Student: How does an antibody grip a site where exposed strand backbone and hydrophobic side chains lie among several acidic groups and an arginine? The target is an Hfq-related RNA-binding protein from Cyanophyceae.

Target sequence: MAEITIAIGNNKGKSSTSNEQMSELDVNLPSTRQTQGSIKDKIEVSIKLLTGDVFVGRIVWQDPECLFFTDANERKTLISRRAIAYIQYQ

Starting Fv: VH: EVQLQQSGAELVKPGASVKLSCKASGYTFTRFTMHWVKQRPGRGLEWIGRIIPEDGDTKYNLKFKSKATLTVDKPSSTAYMQLSSLTSEDSAVYYCARDPGPNILDGDYWGQGTTLTVSS VL: QAVVTQESALTTSPGETVTLTCRSSTGAVTTGHFPNWVQEKPRHLFTGLIGGTKYRYPGVPARFSGSLIGNKAALTITGAQTEDEAIYFCALTYDGVWVFGGGTKLTVL

Modelled complex:
């Protein structure tokens, strides 16, 4: 029991304790690195949502499912990646 | 239709305090940041501060930190600015302005302004 | 505190292209300053034009565009019209504190 859970869940850069493998942030992807650079440098981005909305602000952190976003007045929004059409970096 | 209706002109004496109001309508008040701006002739615009109505978080221009206090009343969708220890330098037109928030397509909106005259 | 500087006045003619600039005393203006442009017309009529460097607010005519040029934020009016005669303010944010420029009076003759 315990050894199966541990063995299945130990992928490089990933952790899982279930029958389905949970997504983990893949830091080797160029897209992840681009976004991480923008977070580090506090770069303004625009995010076009599938709803047609245009969010202007900064990405504060990212995980496999979401971007945590702040506007010019430090108002915070958690954005689902599935709702994003594209991101324009500086 | 988004509207910001500001309170009427005020004539007050030096040393007094005044509380200016900005009643919002046509949108969800708590979803947008409210700014306050001072305009004197020949001096352009000065940003006083902003308040996030959802949690009452404020940020002020250092110049106005001891002069202005920003508050909101969520049930009435009204933002307030109290100005204390008034002097002639506080005579100006004061505006409230709604920020678009993160979604630029929501646009900004300005109130009509409130004229404050501080006179002995 | 940072100082934001704009041309005090500019004159143009209908149909001409004019560019207004917005300079920061702290160095180059970047998108991280969230440059905003606001128009003031007579009787204290304020209209937001541009947010976040280049993003036109709804209803703003397409002749207005925002950009970064050199170390400054810029508002360009391509094909100026007589109704564009107004005062134009830029605002920059520094750690969530906004600073307005002195405003540019644009005359369209």
């Amino acid at each position: 029991m315990a050894e199966i859970t541990i063995a299945i869940g130990n992928n490089k850069g990933k952790s899982s304790t279930s029958n389905e493998q949970m997504s983990e942030l893949d830091v080797n992807l160029p897209s992840t690195r681009q976004t991480q650079g923008s977070i580090k440098d506090k770069i303004e981005v625009s995010i076009k949502l599938l709803t047609g909305d245009v969010f202007v602000g900064r990405i504060v952190w990212q995980d496999p499912e979401c971007l945590f976003f702040t506007d010019a007045n430090e108002r915070k929004t958690l954005i689902s990646r599935r709702a994003i059409a594209y991101i324009q970096y500086q | 239709e988004v509207q910001l209706q500001q309170s009427g002109a005020e004539l007050v004496k030096p040393g007094a305090s005044v509380k200016l109001s900005c009643k919002a309508s046509g949108y969800t008040f708590t979803r947008f940041t409210m700014h306050w701006v001072k305009q004197r002739p020949g001096r352009g615009l000065e940003w006083i501060g902003r308040i996030i109505p959802e949690d009452g978080d404020t940020k002020y221009n250092l110049k106005f930190k001891s002069k202005a206090t920003l508050t909101v009343d969520k049930p009435s969708s009204t933002a307030y600015m109290q100005l204390s220890s008034l002097t002639s330098e506080d005579s100006a037109v004061y505006y409230c302005a709604r920020d678009p928030g993160p979604n630029i397509l929501d646009g900004d909106y300005w109130g009509q302004g409130t004229t404050l005259t501080v006179s002995s | 505190q940072a100082v934001v500087t704009q041309e005090s006045a500019l004159t143009t003619s209908p149909g001409e292209t004019v560019t207004l600039t917005c300079r920061s005393s702290t160095g180059a203006v970047t998108t991280g300053h969230f440059p905003n442009w606001v128009q003031e017309k007579p009787r204290h009529l304020f209209t937001g034009l541009i947010g976040g460097t280049k993003y036109r607010y709804p209803g703003v005519p397409a002749r207005f565009s925002g950009s970064l040029i050199g170390n400054k934020a810029a508002l360009t009016i391509t094909g100026a019209q007589t109704e564009d005669e107004a005062i134009y303010f830029c605002a920059l944010t520094y750690d969530g504190v906004w600073v307005f420029g002195g405003g540019t009076k644009l005359t369209v003759l």

Tutor: It has to pair with that backbone and cover the hydrophobic patch while accommodating the charges. Every structure and binding outcome here is computed, not measured. Numbering is sequential along each chain; H: and L: mark the antibody's heavy and light chains, and target residues have no prefix.

Initially, CDR-H3 runs along the strand from D53 to V56, CDR-H1 and CDR-H2 meet N73, E74 and R75, and the light chain covers E44, V56 and A72.

Student: What happens with L:Y55->D and L:W98->A?

Tutor: The design underperforms the start in silico. In CDR-L2, aspartate keeps tyrosine's hydrogen bond to S46 but loses V54 and puts negative charge near E44. In CDR-L3, alanine gives up tryptophan's contact with A72 and hydrogen bond to N73. Either loss could outweigh the new hydrogen bonds that form to E44.

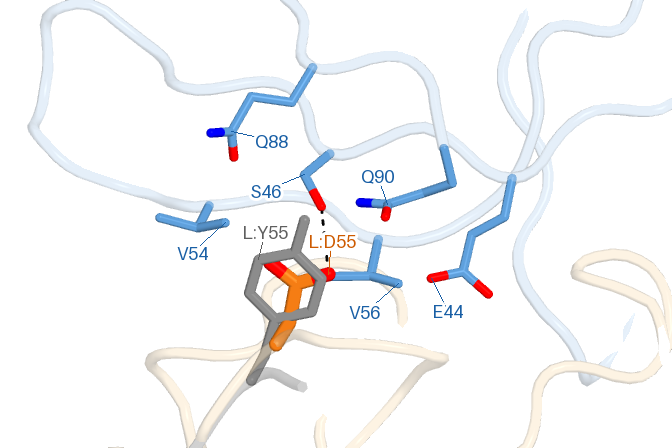
L:Y55->D near E44, S46 and V56, with the old side chain gray, the new one orange and target residues blue. Here and below, any dashes link polar atoms that lie close in one sampled model; the text goes by what most predictions agree on, which may be fewer bonds.

Student: And H:L105->G with L:G52->R?

Tutor: Predicted affinity falls sharply, and the model finds no reliable binding arrangement. Glycine removes a CDR-H3 side chain that lay against D53 and V54, while arginine may crowd the space beside E44 and V56.

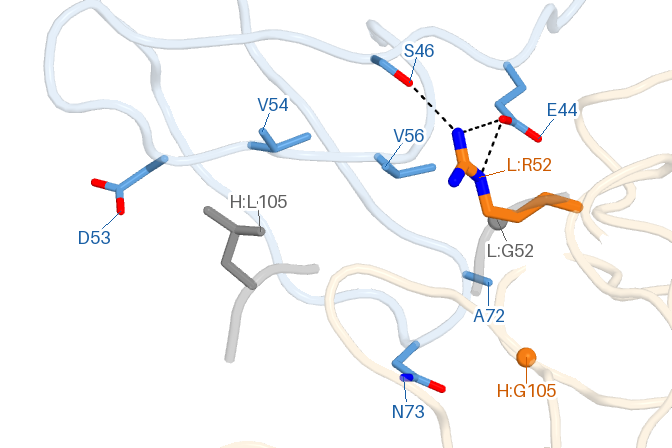
L:G52->R and H:L105->G, with E44, D53, V54 and V56.

Student: How about H:R31->E and H:I104->L?

Tutor: This pair underperforms in silico, with its placement uncertain. H:R31 bonded to R75 through its backbone, and H:I104 paired backbones with V54. Both bonds remain chemically possible, but losing isoleucine's beta branch might loosen the strand pairing, and glutamate adds charge against an acidic site.

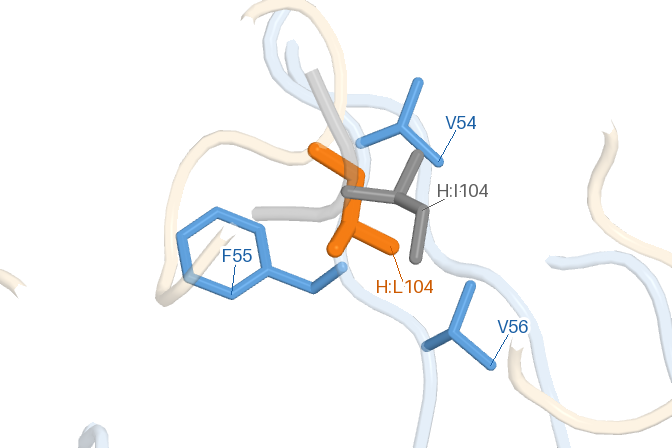
H:I104->L beside V54, F55 and V56.

Student: What do H:L105->Y and L:F34->W do?

Tutor: Predicted affinity rises, making this the working design. Tyrosine keeps V54 but leaves D53. In CDR-L1, tryptophan retains V56, G57 and A72 and trades E44 for D71. The larger rings may cover the surface better, although H:P102 and H:N103 lose some contacts, and neither substitution can take sole credit.

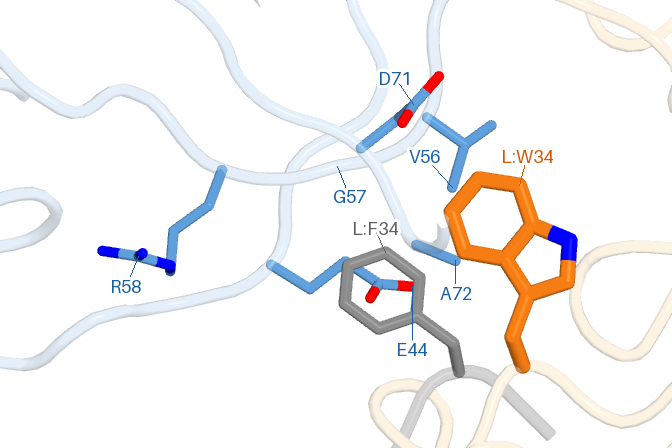
L:F34->W among V56, G57, D71 and A72.

Student: From there, H:I104->T and L:T31->D?

Tutor: Predicted affinity drops steeply, leaving no trustworthy model of the complex. Threonine keeps the beta branch but offers less hydrophobic surface to V54 and V56. Aspartate replaces a threonine resting against E44, so repulsion is also plausible.

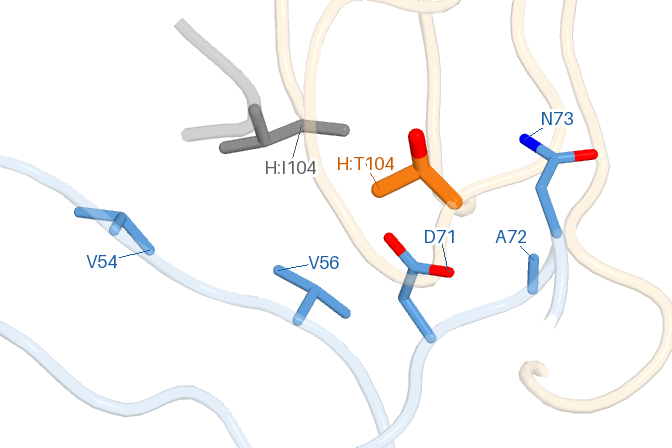
H:I104->T, laid onto the earlier design's pose, near V54 and V56.

Student: What about H:N103->S with L:T31->E?

Tutor: It underperforms badly in silico and cannot be placed with confidence. Asparagine hydrogen-bonded to D53 and the V54 backbone, which the shorter serine may not reach. Another acid also lands beside E44, a possible liability shared with the previous design.

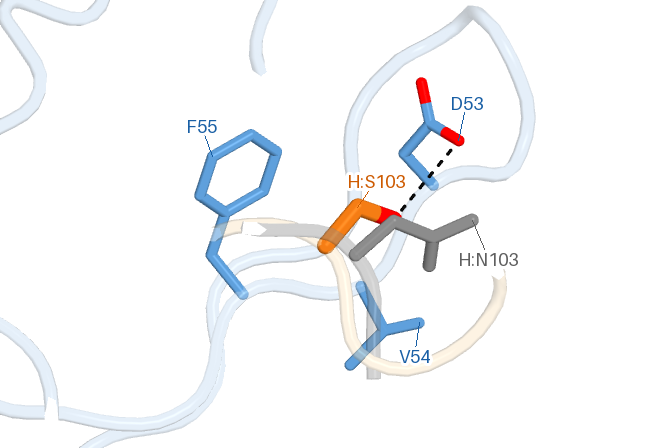
H:N103->S beside D53, V54 and F55.

Student: Suppose we make H:P102->L and L:W34->I?

Tutor: There is a large fall in predicted affinity, without a dependable structure to inspect. Proline sat against F55 and R75 and probably stiffened CDR-H3. Isoleucine, meanwhile, is unlikely to span V56 to A72 as tryptophan's flat ring did.

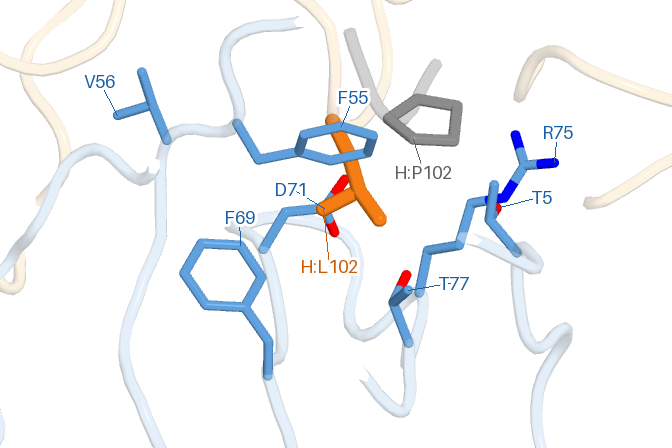
H:P102->L near F55, F69, D71 and R75.

Student: How do H:F32->G and H:N103->W fare?

Tutor: They outperform the working design in silico and are carried forward. Phenylalanine only grazed R75, whereas glycine bonds to it through the backbone. Tryptophan gives up asparagine's hydrogen bonds but lies across D53, F55 and R75, where an indole suits both the aromatic ring and the cation. H:R31 also gains a salt bridge to D53, and H:I52 reaches R75. Removing one ring may make room for the other.

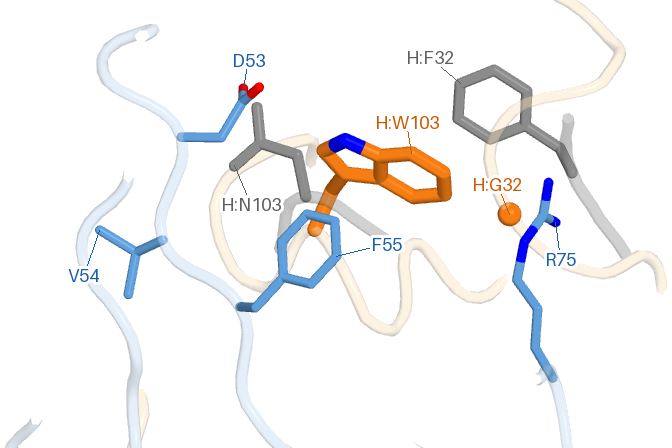
H:N103->W and H:F32->G, with D53, F55 and R75.

Student: Then H:G101->P and H:Y105->G?

Tutor: Predicted affinity falls a long way. Position H:105 loses its hold on V54, and H:101 shifts from skimming D71 and R75 to skimming V54. Neighbouring H:P102 switches its backbone bond from V56 to F55 and leaves F69, suggesting that the loop slips along the strand.

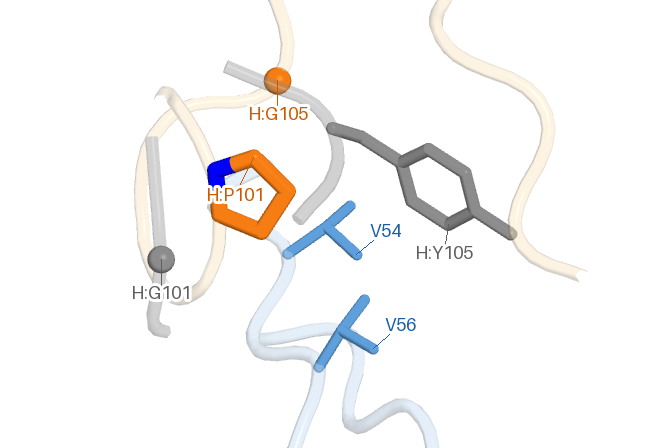
H:G101->P and H:Y105->G near V54 and V56, with the old binder laid onto the new pose.

Student: What comes of H:E54->I and L:G96->D?

Tutor: The design underperforms by a wide margin in silico. Isoleucine cannot keep glutamate's salt bridge to R75. In CDR-L3, aspartate presses against N73 and E74 where glycine hardly touched the target, and both H:R50 and H:K59 lose their salt bridges to E74. The added acid plausibly disturbs that network.

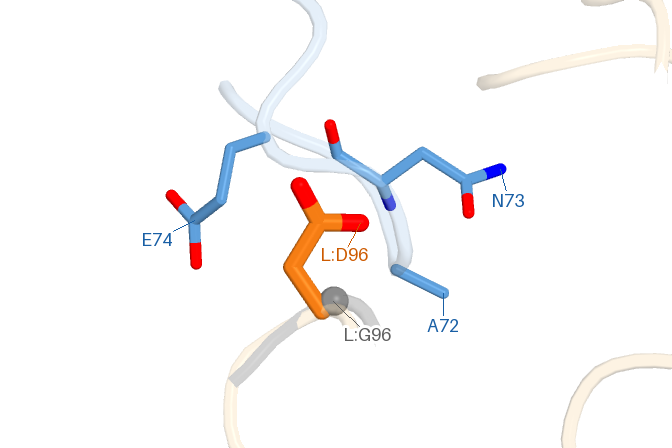
L:G96->D beside A72, N73 and E74.

Student: And H:D55->N with L:D95->K?

Tutor: Predicted affinity rises, so this becomes the working design. Direct contacts don't explain it: H:55 stays off the target, and L:95 only brushes E74, before and after. Removing two acids and adding a lysine may improve longer-range attraction to this acidic site.

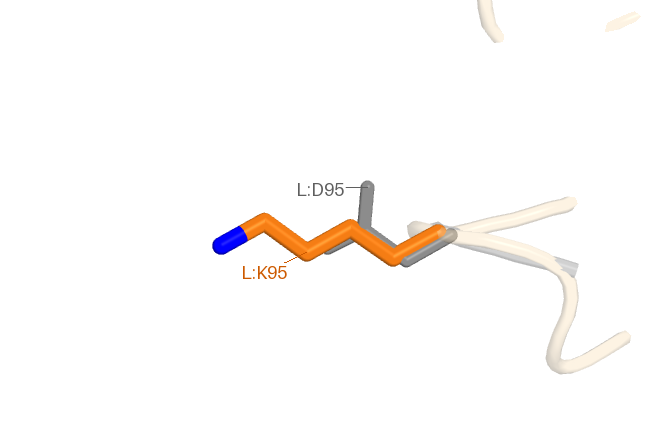
L:D95->K, with no target residue close enough to be drawn.

Student: What follows from H:R50->Y and H:E54->I?

Tutor: Predicted affinity falls. Tyrosine preserves arginine's contact with N73, including the hydrogen bond to its backbone, but not the salt bridge to E74. Isoleucine again forfeits the bridge to R75. CDR-H2 therefore seems to need charge as well as shape.

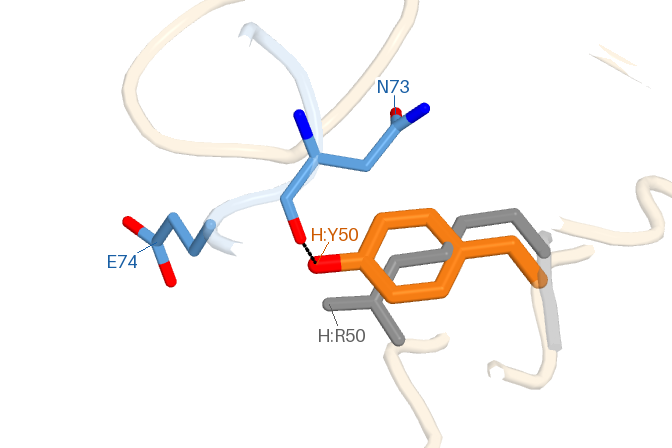
H:R50->Y beside N73 and E74.

Student: How about H:W103->N and H:Y105->R?

Tutor: In silico, this underperforms the working design. Asparagine recovers its hydrogen bonds to D53 and V54 but lacks tryptophan's reach to R75. Arginine lies along D53 and V54 and bonds to the G52 backbone. However, H:R31 loses its bridge to D53 and H:I104 leaves V56, so the extra hydrogen bonds apparently don't compensate.

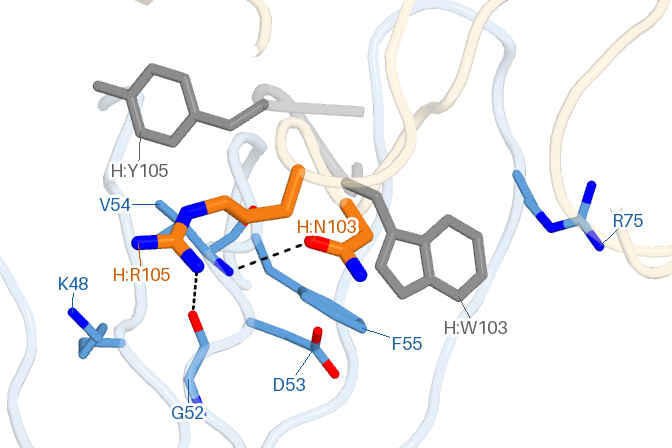
H:W103->N and H:Y105->R, with G52, D53, V54, F55 and R75.

Student: What is the effect of H:D57->N and H:D108->F?

Tutor: Predicted affinity is essentially unchanged, and the working design stays. Neither position contacts the target steadily, before or after. Elsewhere, gains such as L:W34 reaching R58 accompany losses such as the H:R50 bridge to E74. Removing acids evidently isn't always enough.

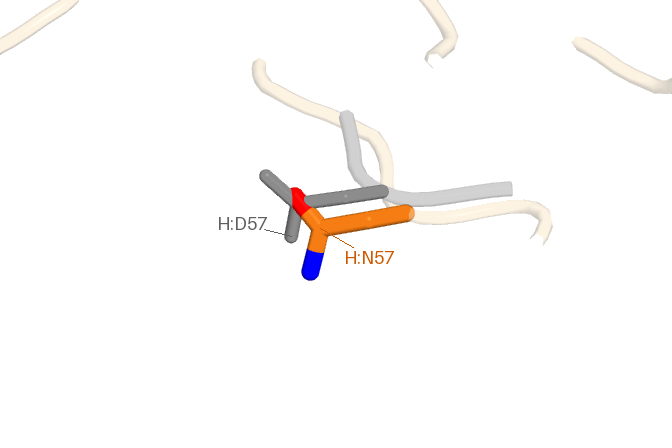
H:D57->N, with no target residue near enough to be drawn.

Student: And H:T33->Q with H:I104->L?

Tutor: The pair heavily underperforms in silico, and its position on the target is unresolved. Threonine fitted against N73, where glutamine may be too long. Leucine again alters the branching against V54 and V56, though it is never tested alone.

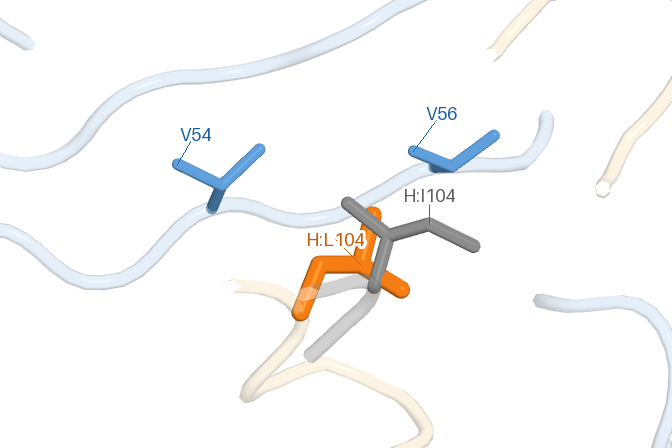
H:I104->L next to V54 and V56.

Student: What about H:G32->K and H:Y105->G?

Tutor: Predicted affinity falls sharply, with no credible arrangement. Lysine adds bulk and positive charge where glycine's backbone bonded to R75, and H:105 again loses the side chain covering V54. Either could be responsible.

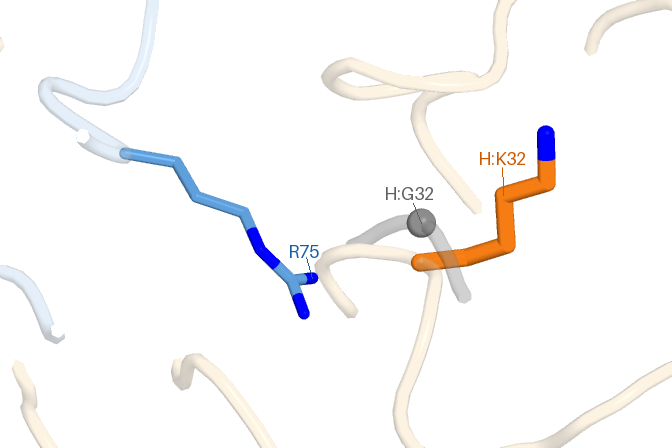
H:G32->K beside R75.

Student: Which design is best overall?

Tutor: The one combining H:F32->G, H:D55->N, H:N103->W, H:L105->Y, L:F34->W and L:D95->K. It far outperforms the start in silico, and its interface is modelled with confidence.

Final Fv: VH: EVQLQQSGAELVKPGASVKLSCKASGYTFTRGTMHWVKQRPGRGLEWIGRIIPENGDTKYNLKFKSKATLTVDKPSSTAYMQLSSLTSEDSAVYYCARDPGPWIYDGDYWGQGTTLTVSS VL: QAVVTQESALTTSPGETVTLTCRSSTGAVTTGHWPNWVQEKPRHLFTGLIGGTKYRYPGVPARFSGSLIGNKAALTITGAQTEDEAIYFCALTYKGVWVFGGGTKLTVL

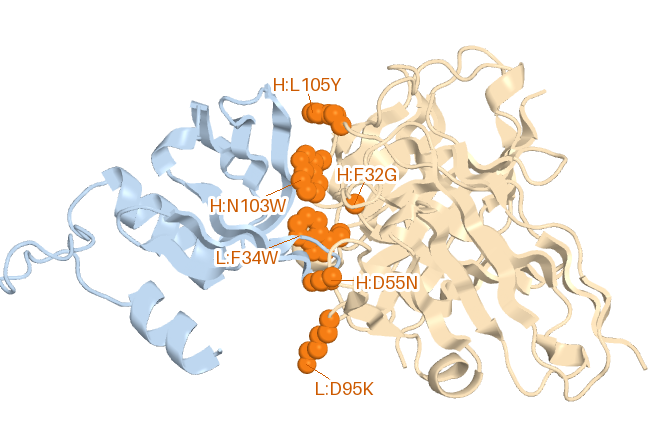
The whole final complex, with the target pale blue, the binder pale orange and side chains that differ from the start as orange spheres.

Student: So what does this target want from a binder?

Tutor: The predictions favor a CDR-H3 that pairs backbones with V54 and V56, using proline at H:102 and isoleucine at H:104. Around it they favor broad rings: tryptophan at H:103 over F55 and R75, with glycine at H:32, tyrosine at H:105 over V54, and tryptophan at L:34 from V56 to A72. The best design also keeps L:Y55 against S46 and V56, and L:W98 and a small H:T33 at N73.

For the charges, they favor H:R31 at D53, H:R50 and H:K59 at E74, H:E54 at R75, and a less acidic rim at H:55 and L:95. Since substitutions come in pairs, each preference is an inference. The predictions argue against new acids beside E44 or E74, glycine at H:105, replacing H:I104, and trading CDR-H2 salt bridges for uncharged bulk.